# Nanobody edits at the surface of an IclR family regulator

The target surface covered by the starting nanobody comprised one face of a helix near the C terminus, strands near the N terminus, and neighbouring loops. The target was an IclR family transcriptional regulator from Actinomycetes, possibly a single domain of it. All structures and outcomes were computed, with a prediction rather than an experiment deciding each verdict.

Target sequence: MHFARRDDAYVLYLASREARDTVRVVSRVGRRLPAHLTALGQALLAELTTAEVDAILPAELTALTPHTVTDRTALHAELARTRDRGWALEREQGTPGVSCLSAPVHYRIPATDAISCSMPVASASEQEVARVAKAVVSHTTALASTLRRHGIR

Starting nanobody: QVQLQESGGGLVQAGGSLRLSCAASGSISSNNMMGWYRQAPGKEREFVATILTSGTTAYADSVKGRFTISRDNAKNTVYLQMNSLKPEDTAVYYCAVIDLDPLTNEPIGPYWGQGTQVTVSS

A model of the two together, with the target as the first chain:
């Protein structure tokens, strides 16, 4: 799992929980990645209006894989789905073979921080996505509640 | 990186007591939040109690008056004294650390422990 913060058109990876029994993914802590192609970024961009998103993102969106969504209309459709369900899902947009799911941490509104979970795209069935979504939303809800109780904003 | 070592879980009869401990090591800010969360089978992870390095505490309503959180800042160790235990308290208890940026007070984390089982028999 990764914890990250949005900075304009990018997400900054701030912390990770190492999984001892999974395939090692190169740590993203300290990296900045384009928000539009990460589940973290999509979860946080979905906190904004369409106009606010367009003001933040560059005119041309970088592609890292053939699956990266670079069409502005398609991106906004995905952000609308993200707003509706409360979590973002991206399939292979940043890394071939990898799918990520993310939810915002609502200690601030609009949220600036999110948590993500990665899974092999081959394992990302509808049932597995639903299971992971519930777990990620449970974690972000618990974290947000804790931060609000202590007045962190 | 932060590493968490939990201890003190077990089986206890209703009305009994347990004391959980969690020691944090690694790169931790002197300004942080430590706490406990729990997850029962088939349920979502829920907040139990947290404590800031300042000593300020927060509790879930379900545990207020029964559970007491404390910490030793020199050891980066958090404790949960659980009294008047009920079968509903049966869960895996997870230690957590959330770093707080000393300049902005912005959170970094959470970092989780492995969990320790608490089972309260009726």
């Amino acid at each position: 799992m990764h914890f990250a913060r949005r900075d304009d058109a990018y997400v900054l990876y701030l912390a990770s929980r190492e999984a001892r029994d999974t395939v090692r993914v190169v740590s993203r802590v300290g990296r900045r990645l384009p928000a539009h192609l990460t589940a973290l970024g999509q979860a946080l961009l979905a906190e904004l209006t369409t106009a606010e998103v367009d003001a933040i993102l560059p005119a041309e969106l970088t592609a890292l894989t053939p699956h990266t969504v670079t069409d502005r209309t398609a991106l906004h459709a995905e952000l609308a789905r993200t707003r509706d369900r409360g979590w973002a899902l991206e399939r292979e947009q940043g890394t071939p073979g990898v799918s990520c799911l993310s939810a915002p941490v609502h200690y601030r509104i609009p949220a600036t921080d999110a948590i993500s979970c990665s899974m092999p795209v081959a394992s990302a069935s509808e049932q597995e996505v639903a299971r992971v979504a519930k777990a990620v939303v449970s974690h972000t809800t618990a974290l947000a509640s804790t931060l609000r109780r202590h007045g962190i904003r | 990186q932060v590493q968490l070592q939990e201890s003190g879980g077990g089986l206890v009869q209703a009305g009994g007591s347990l004391r959980l401990s969690c020691a944090a090591s690694g790169s931790i800010s002197s300004n942080n939040m430590m706490g406990w969360y729990r997850q029962a089978p088939g349920k979502e992870r829920e907040f139990v109690a947290t404590i800031l390095t300042s000593g300020t505490t927060a509790y879930a309503d379900s545990v207020k008056g029964r559970f007491t959180i404390s910490r030793d800042n020199a050891k980066n160790t958090v404790y949960l004294q659980m009294n008047s235990l009920k079968p509903e308290d049966t869960a895996v208890y997870y230690c957590a650390v959330i770093d707080l940026d000393p300049l902005t007070n912005e959170p970094i984390g959470p970092y989780w422990g492995q969990g320790t089982q608490v089972t309260v028999s009726s």

Residues are numbered sequentially along each chain, without an antibody numbering scheme. The binder's framework, CDR1 and CDR2 lay mainly against the target helix, around Thr146, Arg149 and His150. Its CDR3 reached from target Leu143 across to the strands and loops. Each candidate was made from, and compared with, the best design so far, called the reference.

## The helix face and the CDR3 flank

For M33R + T56S, the predicted binding verdict was strongly unfavorable. Binder Met33 in CDR1 had rested against target Thr146 and His150, while Thr56 in CDR2 only grazed His150. The candidate could not be placed reliably on the target. A charged arginine may fit poorly where methionine packed, but the two edits were not separated.

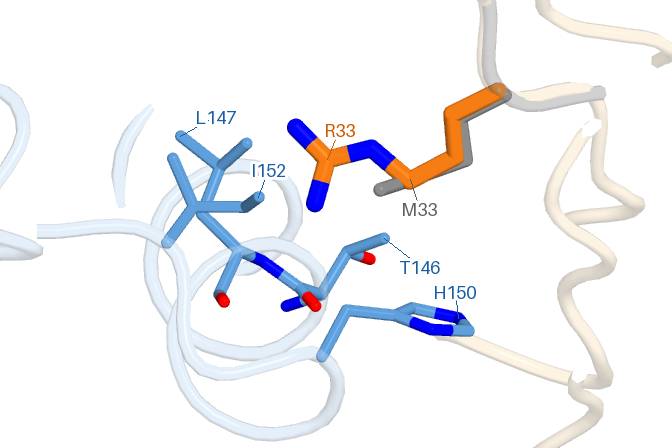
M33R laid onto the earlier pose near target Thr146, Leu147, His150 and Ile152, with the old side chain gray, the new one orange and target residues blue. The close-ups each come from a single predicted structure, whose polar contacts are dashed; the description keeps to bonds found in a majority of the models.

Following G109N, the binder was predicted to bind much more weakly. Gly109 in its CDR3 had lain lightly against target Phe3, Ala15 and Leu143, and no dependable complex emerged with asparagine. The site may lack room for a side chain, or the loop may need backbone angles that glycine adopts most easily.

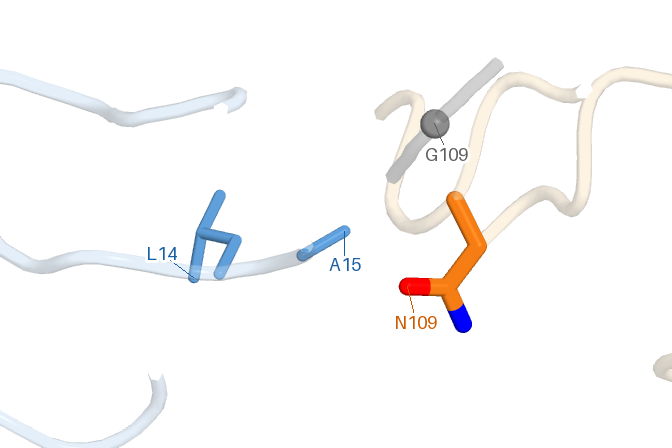
G109N beside target Leu14 and Ala15.

For the T56N variant, the predicted affinity improved. This CDR2 position made only glancing contact with target His150 before and after the edit. A polar amide is reasonable at the rim of an interface, but the contacts did not explain the gain. T56N was carried forward into the reference.

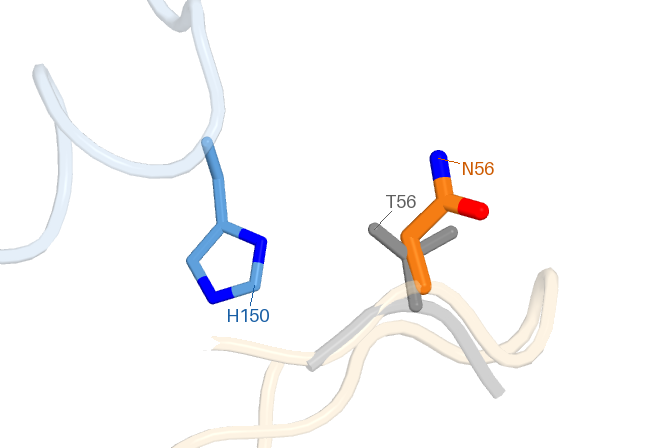
T56N beside target His150.

P110L was rated about neutral for predicted binding. In CDR3, leucine packed against target Leu143 as proline had. Binder Ile98 gained contact with target Thr146 and binder Pro107 with target Phe3, while binder Glu44 and Ile108 lost their packing against target Ser138 and Leu14, respectively. These shifts may have cancelled out, and the reference stayed unchanged.

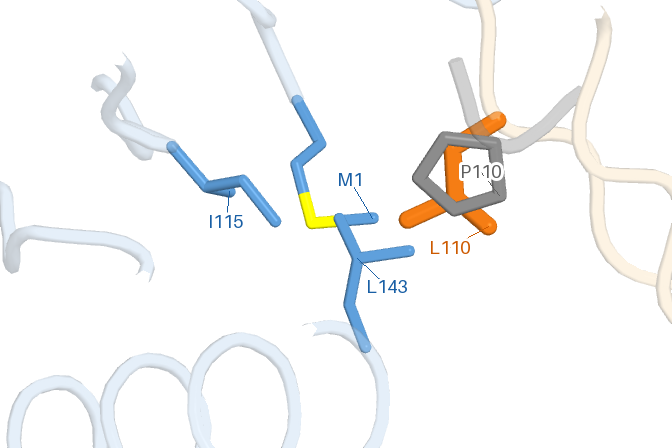
P110L near target Met1, Ile115 and Leu143.

When Y59H + P110I was introduced, the modelled complex was tighter. Binder Ile110 kept the contact with target Leu143 and also reached Phe3, as did binder Pro107. In CDR2, His59 only brushed target Arg149, where Tyr59 had formed a backbone hydrogen bond. Binder Ile108 and Tyr111 also loosened from target Leu14 and Ala15. Broader hydrophobic packing at position 110 was a plausible benefit, although neither edit was tested alone. Both entered the reference.

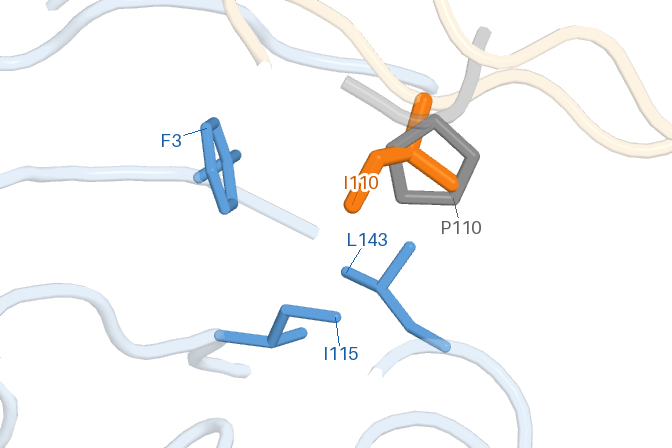
P110I near target Phe3, Ile115 and Leu143.

## CDR3 at the target loops, and CDR1 and CDR2 at the helix

With N105V + I108V, binding was expected to be much poorer. Both CDR3 positions touched the target only lightly before and after: 105 at Ile152, and 108 at Phe3, Leu14 and Ala15, with Val108 also grazing Arg5. Binder Tyr111 even regained packing against target Ala15, and binder Trp112 added a backbone hydrogen bond to target Arg17. The contacts therefore did not account for the loss.

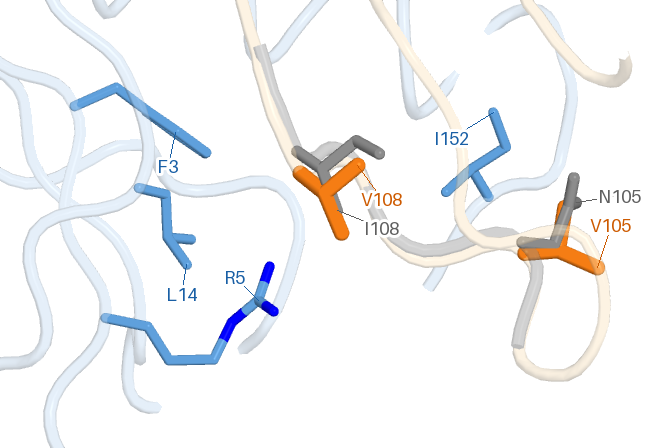
N105V + I108V near target Phe3, Arg5, Leu14 and Ile152.

The computed verdict on A58N + E106Q was strongly unfavorable. Binder Ala58 in CDR2 had packed against target His150, and Glu106 in CDR3 had formed salt bridges with target Arg5 and Arg108. Asparagine added polar bulk at the first site and glutamine removed the charge at the second. The candidate's placement was too uncertain to show which mattered.

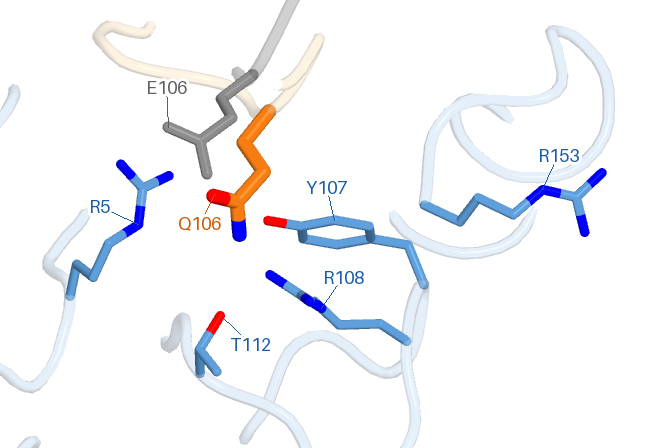
E106Q near target Arg5, Tyr107, Arg108, Thr112 and Arg153.

Following M33T + E106Q, predicted binding was far weaker, with no trustworthy arrangement of the complex. Threonine is shorter and more polar than binder Met33, which in this reference reached target Thr146, His150 and Ile152. Glutamine again could not form the salt bridges of Glu106. Sharing E106Q with the previous candidate made that edit a suspect, but each time it accompanied a change at another contact site.

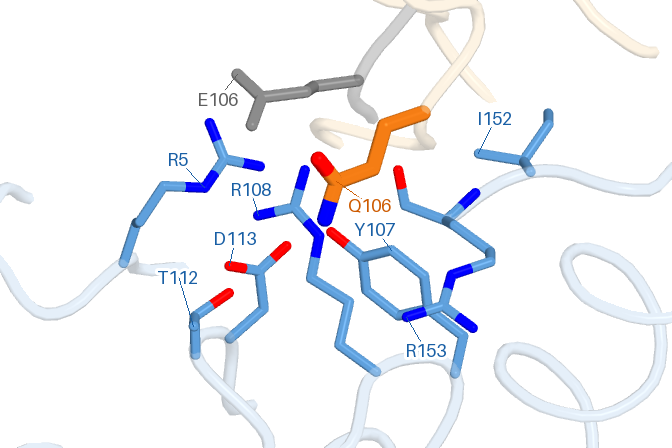
E106Q laid onto the earlier pose near target Arg5, Tyr107, Arg108, Thr112, Asp113, Ile152 and Arg153.

For the P107L variant, the modelled affinity declined sharply. Binder Pro107 in CDR3 had nestled against target Phe3, Tyr107 and Leu147, with a backbone hydrogen bond to Arg5. Leucine kept all of these except the Leu147 contact. Hydrophobicity alone was apparently insufficient, suggesting that the proline ring both fitted the site and restrained the loop.

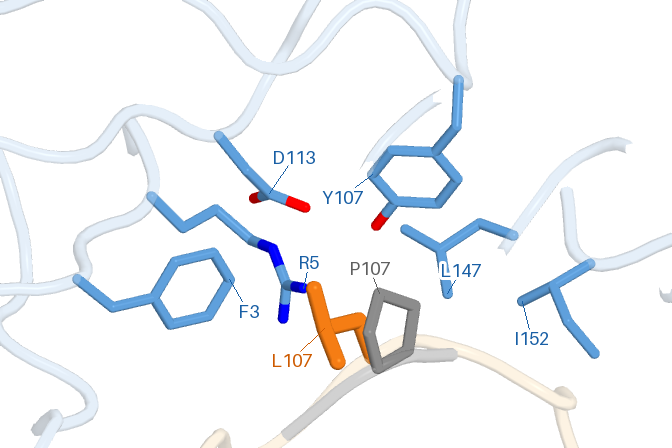
P107L near target Phe3, Arg5, Tyr107, Asp113, Leu147 and Ile152.

T50Y + L100I counted as a loss for predicted binding. Binder Thr50 in CDR2 had packed against target Thr146 and hydrogen-bonded to His150, while Leu100 in CDR3 met target Ile152. The candidate docked differently, with Tyr50 against target Thr65, Pro66 and Pro96, and Ile100 against Thr95. Tyrosine may have been too large for the original site, though the edits were only tested together.

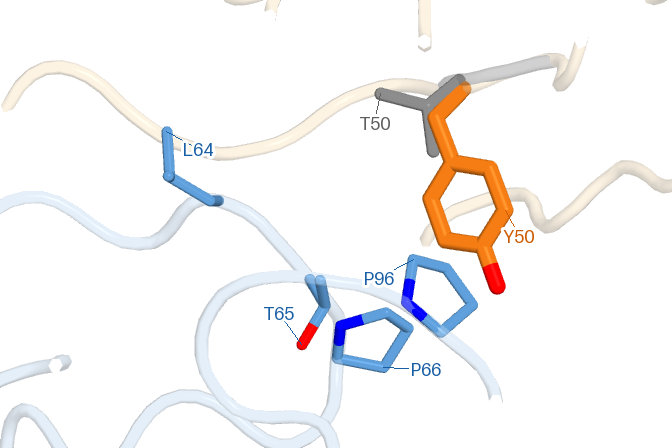
T50Y near target Leu64, Thr65, Pro66 and Pro96, with the old binder laid onto the new pose.

When E106R was introduced, the predicted complex was tighter. Binder Arg106 still packed against target Arg5 and Arg108, although like charges now stood where salt bridges had been. It also formed a salt bridge with target Asp113 and hydrogen bonds to target Tyr107 and Thr112. These new partners probably outweighed the repulsion. Either charge could thus find a partner in this patch, whereas neutral glutamine could form no salt bridge. E106R joined the reference.

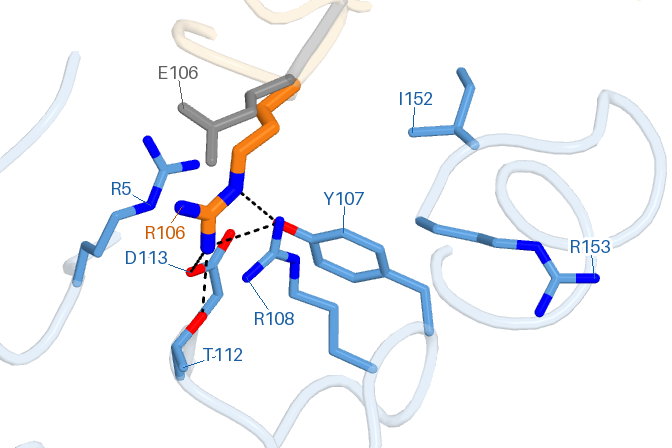
E106R near target Arg5, Tyr107, Arg108, Thr112, Asp113, Ile152 and Arg153.

## CDR2 around target His150

With I51T, binding was expected to be comparable. Isoleucine and threonine at this CDR2 position both made only marginal contact with target His150. The smaller, more polar side chain probably mattered little because the position contributed little directly to the interface. The reference retained Ile51.

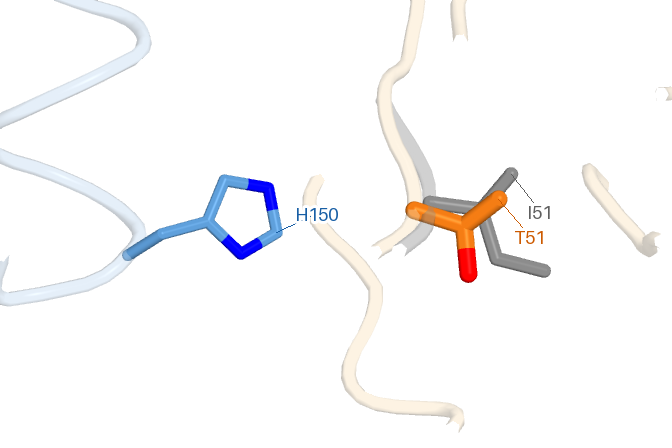
I51T beside target His150.

For L52Q + N105Q, the modelled verdict was strongly unfavorable. Binder Leu52 in CDR2 had packed against target His150, and Asn105 in CDR3 had skimmed target Ile152. The binding orientation changed, leaving Gln52 loosely beside target Thr95 and Pro96, and Gln105 with a backbone hydrogen bond to Thr95. Losing a nonpolar partner for the histidine ring was one possible cause, but the edit at 105 could also have contributed.

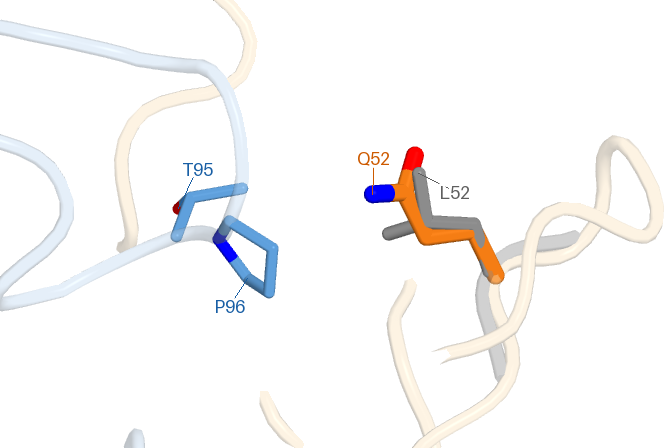
L52Q near target Thr95 and Pro96, with the old binder laid onto the new pose.

## CDR3 along the N-terminal strands

Following I110L, the binder was predicted to bind more weakly. In the current reference, binder Ile110 packed against target Phe3 and Leu143 and made backbone-to-backbone hydrogen bonds with Ala15 and Arg17. Leucine kept Leu143 and reached target Ile115, but lost Phe3 and those bonds.

Binder Ile108 and His59 also lost backbone hydrogen bonds to target Ala15 and Arg149, respectively. Binder Tyr111 no longer packed against target Arg17, although binder Ile98 gained contact with target Thr146. Isoleucine branches at the β-carbon and favors an extended backbone, so it may support pairing with the target strand better than leucine, which had earlier only matched proline.

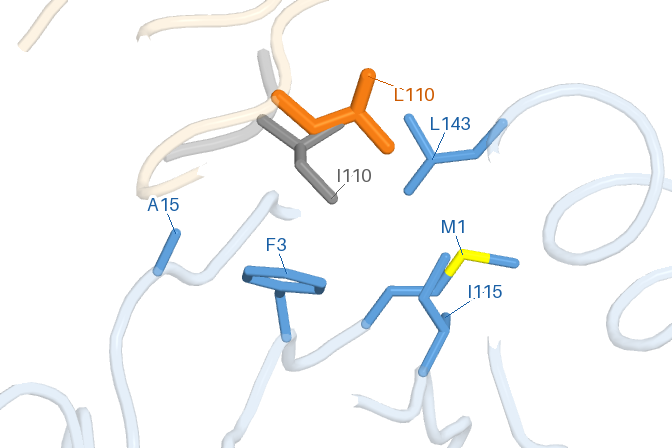
I110L near target Met1, Phe3, Ala15, Ile115 and Leu143.

For the P107A variant, the computed affinity fell steeply, and no reliable pose was found. Alanine offered less surface to target Phe3, Tyr107 and Leu147 and lacked the backbone constraint of binder Pro107. Together with the leucine result, this suggested a need for the ring itself.

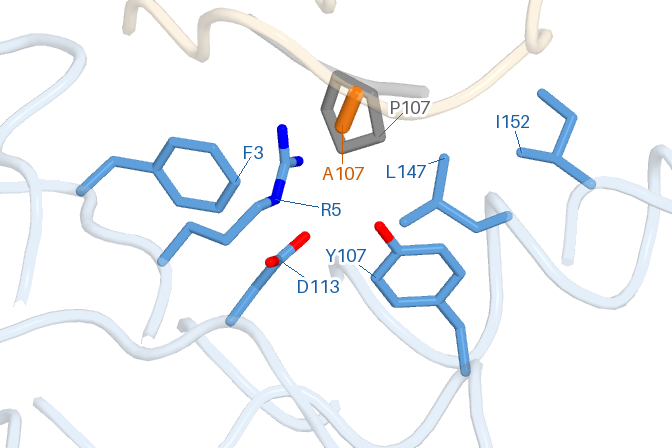
P107A near target Phe3, Arg5, Tyr107, Asp113, Leu147 and Ile152.

P107V + G109D was rated a large loss for predicted binding. Valine removed the same proline ring, and aspartate put a charge where binder Gly109 had lightly touched the nonpolar target residues Phe3 and Ala15. The complex could not be modelled with confidence. Both positions had been sensitive to single edits, so either change might have been enough.

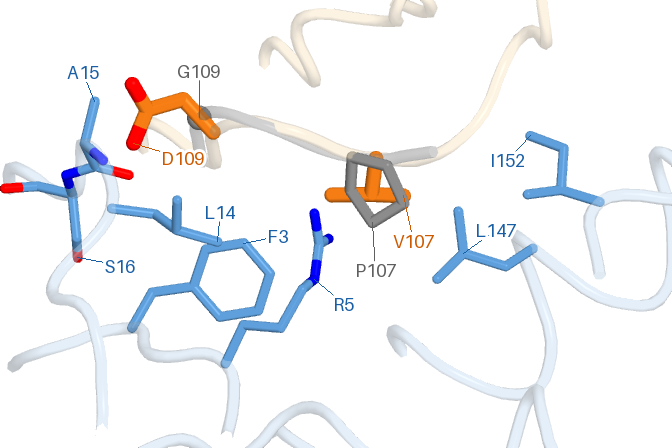
P107V + G109D laid onto the earlier pose near target Phe3, Arg5, Leu14, Ala15, Ser16, Leu147 and Ile152.

## The assembled interface

The best design carried T56N + Y59H + E106R + P110I. It was predicted to bind far better than the starting nanobody, with a confidently modelled interface.

Final nanobody: QVQLQESGGGLVQAGGSLRLSCAASGSISSNNMMGWYRQAPGKEREFVATILTSGNTAHADSVKGRFTISRDNAKNTVYLQMNSLKPEDTAVYYCAVIDLDPLTNRPIGIYWGQGTQVTVSS

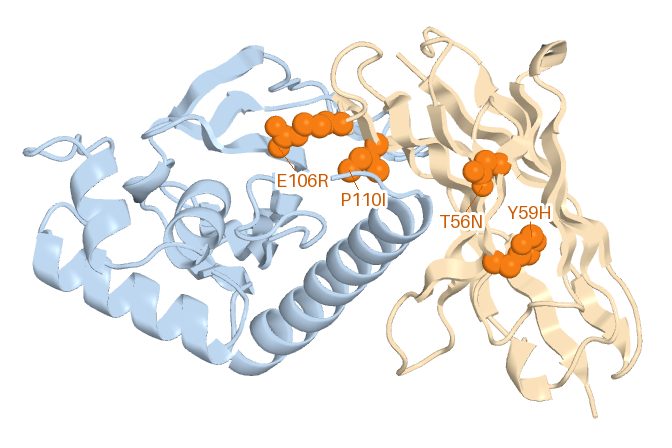
The final complex, with the target pale blue, the binder pale orange and side chains that differ from the start as orange spheres.

Against this target, the predictions favor a precisely shaped CDR3. They support arginine at binder position 106 to reach target Asp113, Tyr107 and Thr112, and proline at 107 against target Phe3, Tyr107 and Leu147. They also support glycine at 109 and isoleucine at 110, the latter spanning target Phe3 and Leu143. In the best model, the backbones of binder Ile108, Ile110 and Trp112 paired with target Ala15, Arg17 and Ala19.

Along the helix, the favored design kept nonpolar binder Met33, Leu52 and Ala58 around target His150, with Thr50 and Tyr37 hydrogen-bonding to target His150 and Thr146, respectively. Binder Phe47, Ile98 and Leu100 covered target Arg149, Leu143 and Ile152. Evidence for these side chains came only from paired edits or modelled contacts. At the rim, asparagine was preferred to threonine at binder position 56, and position 51 tolerated threonine.

The predictions argue against replacing binder Pro107 or Gly109 and against exchanging Ile110 for leucine. Less certainly, they discourage glutamine at 106, the paired valines at 105 and 108, and added bulk or polarity in the side chains packed around target His150.